Interviewer: The target is a DUF2922 domain-containing protein from Bacillota: MAQVLQLTFANIAGSTMTININDPKPNLTEAEVNAAMQTIIDQAVFSKDGFLFNVKKSARIVERNVTAIELIS

The starting antibody Fv, numbered sequentially along each chain, is: VH: QVQLVQSGAEVKKPGASVKVSCKASGYTFTDDLMHWVRQAPGQGLEWMGYILFDDGKIKYNEKFRGKATMTSDTSASTAYMELSSLRSDDTAVYYCARIDREIISLEYWGQGTTVTVSS VL: DIVMTQSPSTLSASVGDRVTITCKASQDIDSAVAWYQQKPGKAPKLLISDATSLQSGVPSRFSGSGSGTEFTLTISSLQPDDFATYFCQQNYEGSWTFGQGTKLEIK

Co-folded model of the target and the binder:
């Protein structure tokens, strides 16, 4: 099934921002995810109301499973 | 040792206003926000908003827009919250609080200021 | 606004008991939950941040768990000092909200 890596950042004003990465590589480590999040912070391009998203809040992998129910007419 | 010391208890009549102060002392962080939280008697906690010391950016919980006015004096490390047109349901303990910047959670709290509105 | 619903509202327990307080969020808030302890006449005290992270100086009998929409605070062996009111709080969005509180009383 398709997986999405969700990277959530916060700012000092208590807002959050989530970046979704489709089909992340298998067996991602904490160190690799941490480094990717730091790279995003270092770009200093994401903000809300003048507050940069520069706090690493969370990272998680989300998997959606869809089971089709066949309709017979 | 971060400390937040608030002004003393106030008793007011309906229609009056009150201004609560919160003085920060100890080590001070750059880009400091002061949060305000209300607790009515026997009730839970309500976040009222914040003010940024340096440039005065403010975010209000919409419930308190028009009721509360937040100001600050950066040189005195003091934040203020004024409540206008007081009603009996404004009776509460009002706390100032600051986050821990690494966890974005309210780590530092003032002792609270009791505001009583009675006719 | 994100609604935080705590249960139970009141909990009676004895010293030595294991107690669990639950908080449900009205939407997925990942792990953006803090837990506070408040004693009468005192300001709230931060116990746990980010759902599971125990604050410095907080006894290890306190623990937090959960993610998404359901979160728990657990006290593994209740002590006399733990009788207080407990609040969860979401810090996922800038308009922060608290649960209504759980009063932990001596049985």
């Amino acid at each position: 099934m398709a997986q999405v890596l969700q990277l959530t950042f916060a700012n000092i004003a208590g807002s959050t921002m989530t970046i979704n990465i489709n089909d992340p590589k298998p067996n991602l480590t904490e160190a690799e995810v941490n480094a990717a999040m730091q790279t995003i912070i270092d770009q200093a391009v994401f903000s809300k109301d003048g507050f940069l998203f520069n706090v690493k809040k969370s990272a998680r992998i989300v998997e959606r499973n869809v089971t089709a129910i066949e309709l017979i007419s | 040792q971060v400390q937040l010391v608030q002004s003393g208890a106030e008793v007011k009549k309906p229609g009056a206003s009150v201004k609560v102060s919160c003085k920060a002392s100890g080590y001070t962080f750059t880009d400091d926000l002061m949060h305000w939280v209300r607790q009515a008697p026997g009730q839970g906690l309500e976040w009222m908003g914040y003010i940024l010391f340096d440039d005065g950016k403010i975010k209000y919980n919409e419930k308190f827009r028009g009721k509360a006015t937040m100001t600050s004096d950066t040189s005195a490390s003091t934040a203020y919250m004024e409540l206008s047109s007081l009603r009996s349901d404004d009776t509460a303990v009002y706390y100032c609080a600051r986050i821990d910047r690494e966890i974005i959670s309210l780590e530092y709290w003032g002792q609270g200021t009791t505001v009583t509105v009675s006719s | 606004d994100i609604v935080m619903t705590q249960s139970p509202s009141t909990l009676s327990a004895s010293v030595g008991d294991r107690v669990t307080i639950t908080c449900k969020a009205s939407q997925d808030i990942d792990s953006a939950v803090a837990w506070y302890q408040q004693k009468p006449g005192k300001a709230p005290k931060l116990l746990i941040s980010d759902a599971t992270s125990l604050q410095s100086g907080v006894p290890s009998r306190f623990s937090g768990s959960g993610s998404g929409t359901e979160f728990t605070l657990t006290i593994s062996s209740l002590q006399p000092d733990d009788f207080a009111t407990y609040f969860c709080q979401q810090n996922y969005e800038g308009s922060w909200t608290f649960g209504q509180g759980t009063k932990l009383e001596i049985k």

Designer: All structures and outcomes here are computed predictions, plausible but unconfirmed by measurement.

Interviewer: What does heavy-chain R101->M + light-chain D28->Y do?

Designer: R101 grazes target I12 and V55, while D28 forms a salt bridge with target R60. The predicted effect is negative, so the start remains the parent. No reliable pose emerges; losing the charge pair may matter, but the edits cannot be separated.

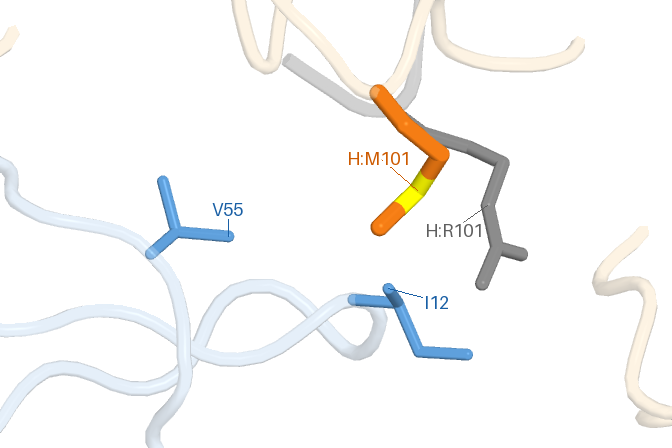
Heavy-chain R101->M overlaid on the parent's pose near target I12 and V55, with the old side chain gray, the new orange and target residues blue. These views use one predicted model apiece and draw its polar contacts as dashes; the text goes by what most predictions agree on, which may be fewer bonds.

Interviewer: And light-chain D30->I?

Designer: D30 hydrogen-bonds to target S58 and forms a salt bridge with R60. The variant is superior by the score and becomes the parent. Isoleucine rests against target T8, and light-chain E93 gains a salt bridge with target K48. These contacts apparently outweigh the lost polar ones.

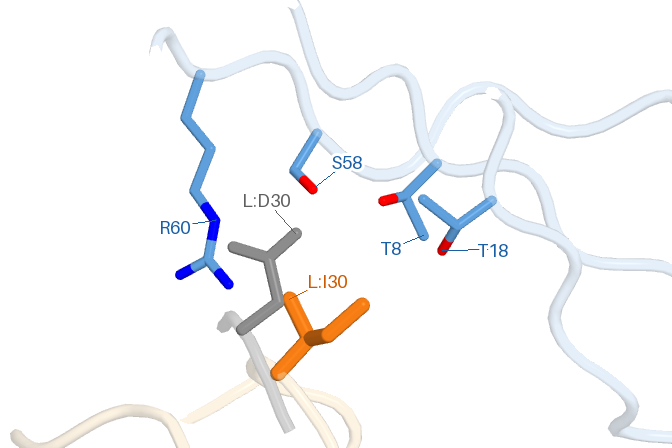
Light-chain D30->I with target T8, T18, S58 and R60.

Interviewer: What about light-chain Y92->R?

Designer: Y92 lies against target T16 and makes backbone hydrogen bonds with it. Here the predicted effect is negative. Arginine bonds to target T16 and T18, but the newly gained T8 and K48 contacts disappear. Ring packing may suit this strand better than a flexible, charged side chain.

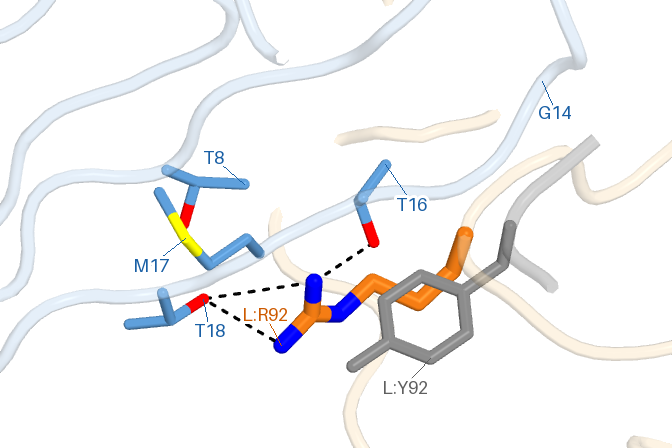
Light-chain Y92->R with target T8, T16 and T18.

Interviewer: How does heavy-chain Y50->H + heavy-chain I104->L fare?

Designer: Y50 contacts target A13 and F51; I104 contacts target I12 and V55. The pair is inferior by the score. Without a dependable pose, I can only suggest that a more polar ring or altered branching fits this hydrophobic surface less well.

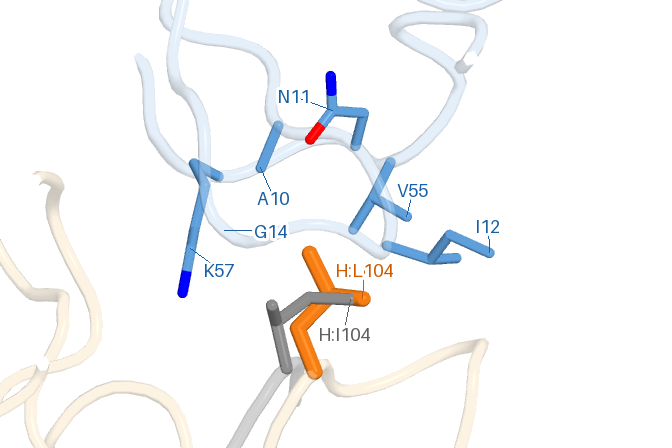
Heavy-chain I104->L with target I12, V55 and K57.

Interviewer: And light-chain I30->L + light-chain E93->D?

Designer: I30 touches target T8, and E93 pairs with target K48. The predicted effect is positive, making this the parent. L30 makes only glancing contacts, while D93 has a backbone hydrogen bond with target K48. Heavy-chain K59 gains a salt bridge to target D49, and light-chain G94 a backbone bond to target G14, so the benefit may be indirect.

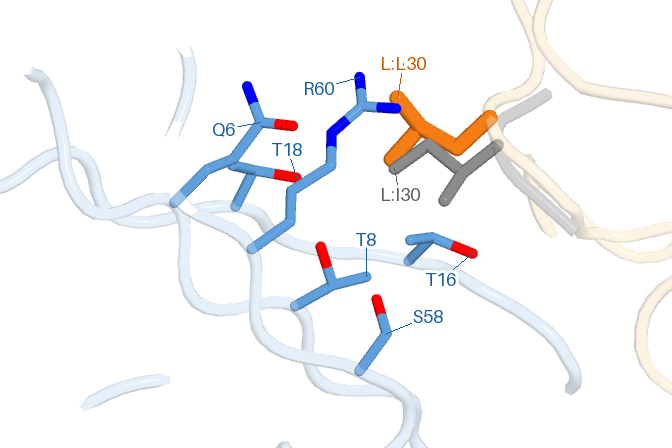
Light-chain I30->L with target T8, T16, T18 and R60.

Interviewer: What happens with light-chain N91->D + light-chain D93->T?

Designer: N91 brushes target G14 and T16, and D93 has its bond with target K48. This trial is far inferior by the score. D91 forms a salt bridge with target K57 as light-chain D50 loses its own, and the recently gained bonds to target D49 and G14 vanish. The aspartates may compete for that lysine, though threonine could also contribute.

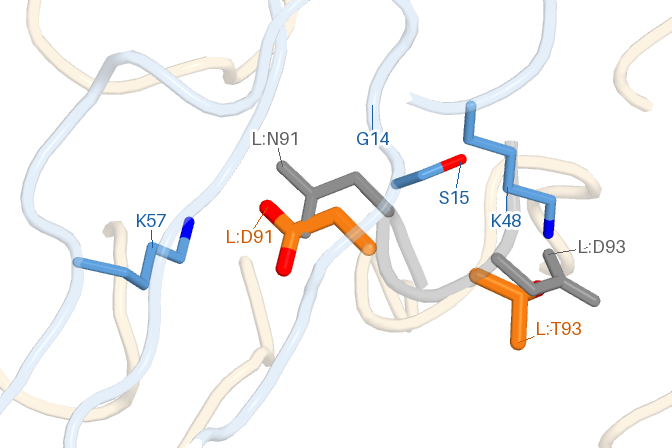
Light-chain N91->D + light-chain D93->T with target G14, S15, K48 and K57.

Interviewer: And heavy-chain L33->M + light-chain D50->Q?

Designer: L33 nestles against target I12, A13 and F51; D50 pairs with target K57. The predicted effect is neutral, and the parent stays. Methionine still reaches target I12 and F51, and glutamine hydrogen-bonds to the lysine. Each probably preserves enough of the old role, although polar contacts rearrange elsewhere.

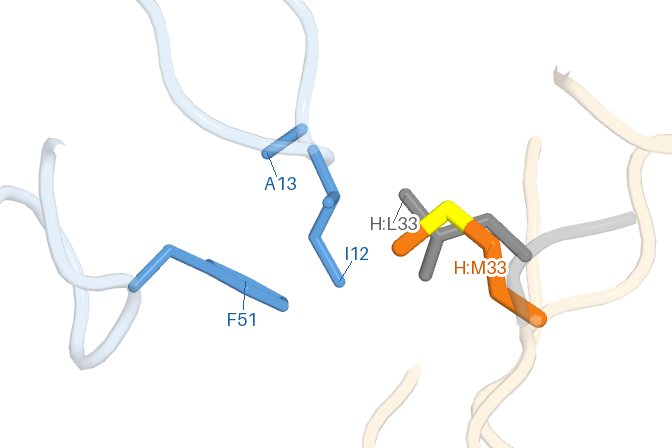
Heavy-chain L33->M with target I12, A13 and F51.

Interviewer: What of heavy-chain I104->Y + light-chain D93->W?

Designer: I104 sits on target I12 and V55, and D93 bonds with target K48. The predicted effect is strongly negative. Tyrosine additionally reaches target A10 and N11, and tryptophan lies against target M17, K48 and F53. However, the pose shifts, breaking the bonds from light-chain D50 to target K57 and light-chain Y92 to target T16. The added bulk seems to displace these anchors.

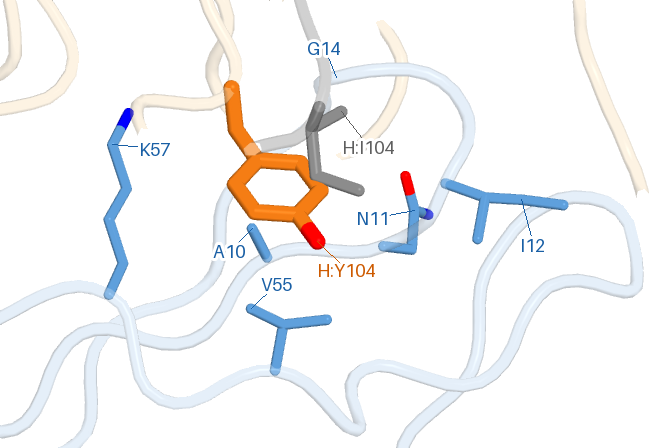
Heavy-chain I104->Y with target A10, N11, I12 and V55.

Interviewer: And heavy-chain Y50->W + light-chain S31->I?

Designer: Y50 covers target A13 and F51, while S31 has no consistent contact. The result is superior by the score and becomes the parent. Tryptophan keeps the same partners, I31 skims target K57 and S58, and heavy-chain I104 now packs against that lysine, though light-chain D93 loses its bond to target K48. Extra nonpolar surface from either edit may help.

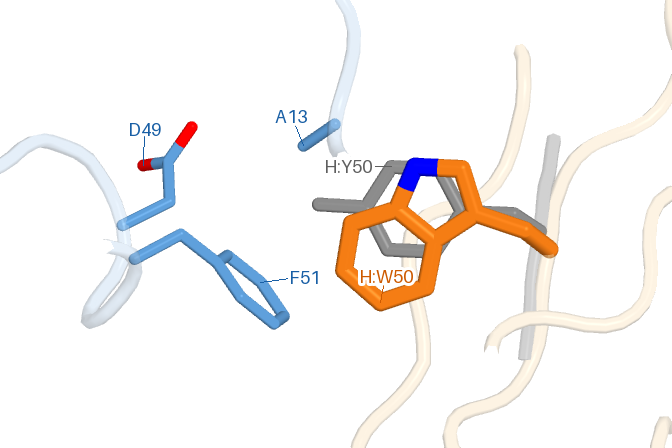
Heavy-chain Y50->W with target A13, D49 and F51.

Interviewer: How about heavy-chain L33->Y?

Designer: L33 meets target I12, A13 and F51. Tyrosine is far inferior by the score and yields no trustworthy pose. Its rigid ring may be too large for a space that accepts flexible methionine.

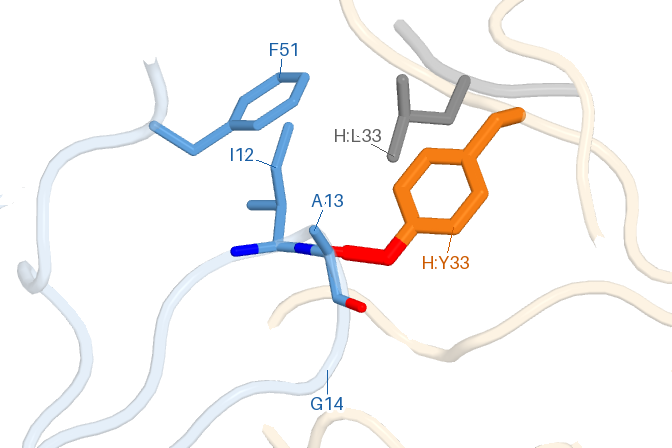
Heavy-chain L33->Y with target I12, A13 and F51.

Interviewer: And heavy-chain L52->K + light-chain D93->G?

Designer: L52 leans on target F51; D93 now only brushes target G14, S15 and K48. The predicted effect is negative. Both replacements keep those contacts, but heavy-chain L33 loses its packing against target I12. Charge beside the hydrophobic patch or a looser loop could be responsible.

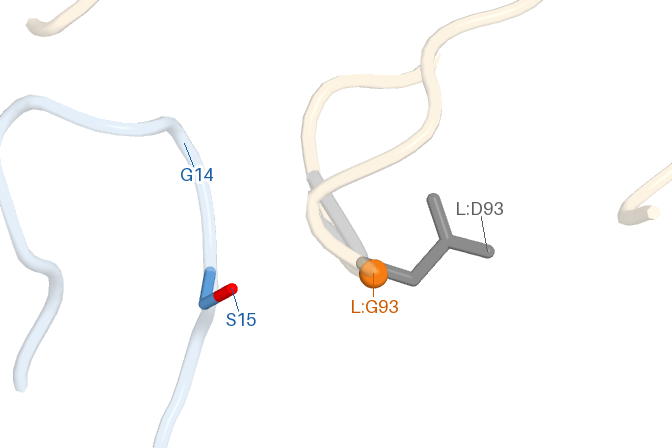
Light-chain D93->G with target G14 and S15.

Interviewer: What does heavy-chain I104->A + light-chain G94->S do?

Designer: I104 spans target I12, V55 and K57, and G94 bonds backbone to backbone with target G14. A large negative effect is predicted. In a shifted pose, alanine touches target G14 and K57, serine contacts target K48 and D49, and light-chain Y92 loses target T16. Either reduced hydrophobic bulk or the loss of glycine's backbone freedom could unsettle the fit.

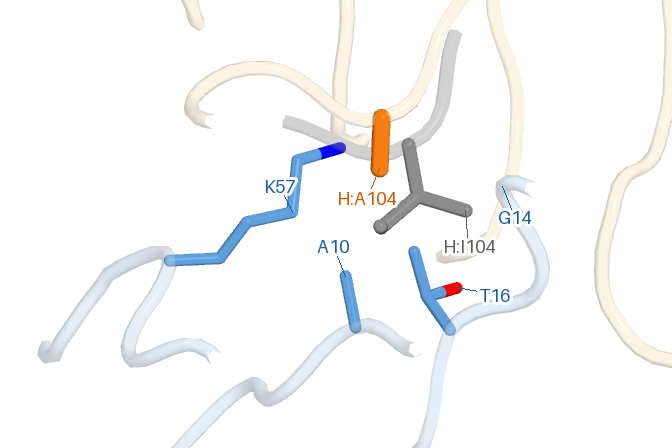
Heavy-chain I104->A, with the parent overlaid on the new pose, near target G14, T16 and K57.

Interviewer: And light-chain D93->Y?

Designer: D93 lightly touches target G14, S15 and K48. By the score, the variant is far inferior. Tyrosine still grazes target G14 and S15, so the contacts do not explain so large a drop.

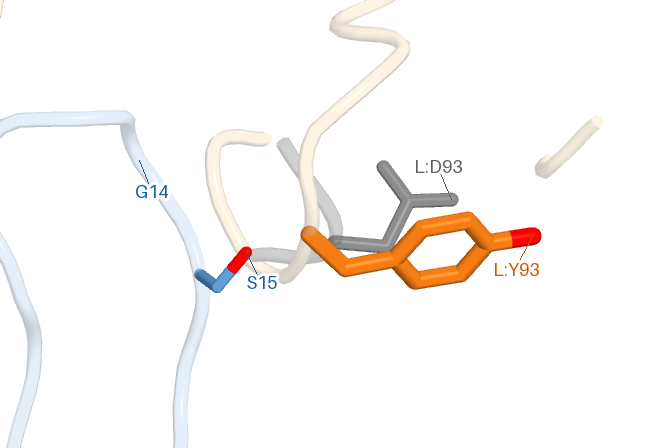
Light-chain D93->Y with target G14 and S15.

Interviewer: What about light-chain D50->F + light-chain Y92->L?

Designer: D50 pairs with target K57; Y92 packs against target T16 and bonds to the backbone there and at G14. The predicted effect is strongly negative. Phenylalanine lies against the lysine without balancing its charge, and leucine keeps only a backbone bond to target T16. Either loss could matter.

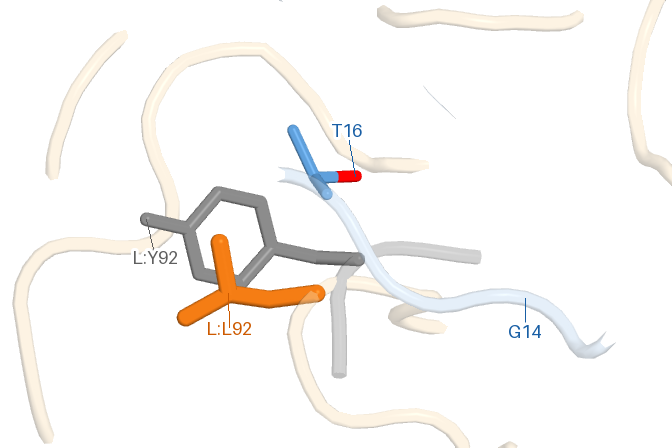
Light-chain Y92->L with target G14 and T16.

Interviewer: And heavy-chain L33->I + heavy-chain E102->N?

Designer: L33 contacts target I12, A13 and F51, while E102 just reaches target V55. This pair is far inferior by the score, with no reliable placement. Isoleucine's branching near the backbone may fit poorly, but the lost charge cannot be excluded.

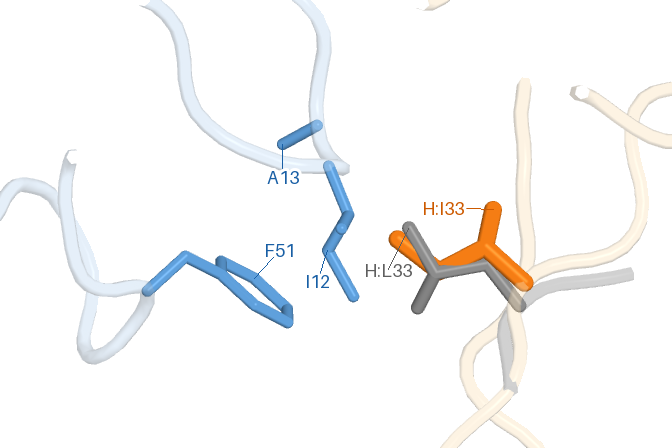
Heavy-chain L33->I with target I12, A13 and F51.

Interviewer: How does heavy-chain L33->V fare?

Designer: Leucine occupies that same target patch of I12, A13 and F51. The predicted effect is strongly negative. Valine scarcely reaches target I12 and F51, and heavy-chain K57 loses its hydrogen bond to the target D49 backbone. Valine is probably too short.

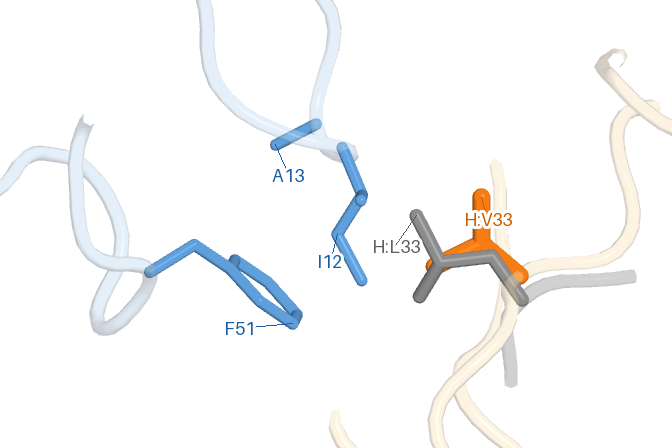
Heavy-chain L33->V with target I12, A13 and F51.

Interviewer: And light-chain N91->D alone?

Designer: N91 skims target G14 and T16. Aspartate is far inferior by the score. Its contacts are unchanged and offer no explanation, and competition for target K57 does not appear here. An unfavorable charge at this position would fit both trials containing the edit.

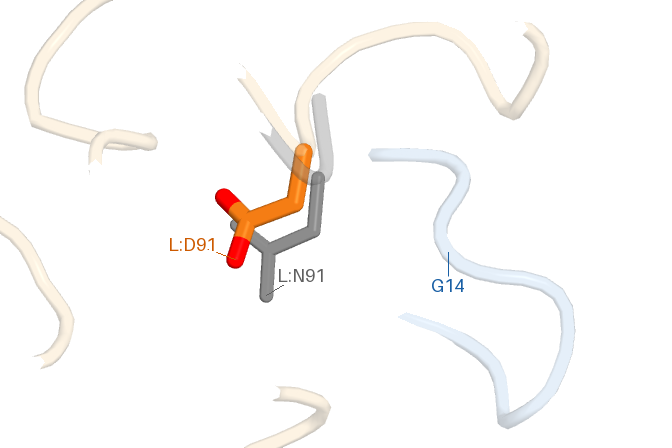
Light-chain N91->D with target G14.

Interviewer: Which design ranks highest overall?

Designer: The one carrying heavy-chain Y50->W + light-chain D30->L + light-chain S31->I + light-chain E93->D. It is far superior to the start by the score, and its interface is predicted with moderate confidence: VH: QVQLVQSGAEVKKPGASVKVSCKASGYTFTDDLMHWVRQAPGQGLEWMGWILFDDGKIKYNEKFRGKATMTSDTSASTAYMELSSLRSDDTAVYYCARIDREIISLEYWGQGTTVTVSS VL: DIVMTQSPSTLSASVGDRVTITCKASQDILIAVAWYQQKPGKAPKLLISDATSLQSGVPSRFSGSGSGTEFTLTISSLQPDDFATYFCQQNYDGSWTFGQGTKLEIK

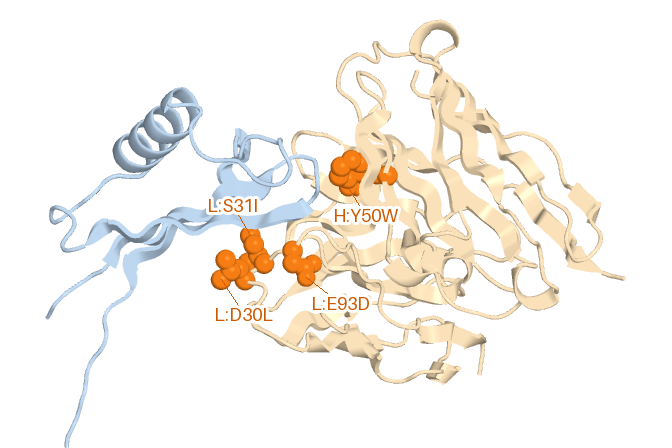
The whole final complex, with the target pale blue, the binder pale orange and side chains differing from the start as orange spheres.

Interviewer: What does this target want from a binder?

Designer: The predictions favor hydrophobic cover over target I12, A13, F51 and V55, supplied by heavy-chain L33, W50, L52, I99 and I104. Heavy-chain position 33 needs reach without a ring: leucine suits it, and methionine appears tolerated. At heavy-chain position 104, isoleucine is favored, although its alternatives all come with other edits.

On the light chain, they favor Y92 and G94 bonding to the target backbone at G14 and T16, W96 against target A13 and G14, and an aliphatic residue at position 30 near target T8. Target K57 appears to want a polar partner, such as light-chain D50.

They disfavor valine or tyrosine at heavy-chain position 33 and, on the light chain, aspartate at 91, arginine at 92 and aromatics at 93. Added contacts that shift the pose appear to be a poor exchange for the bonds to target T16 and K57.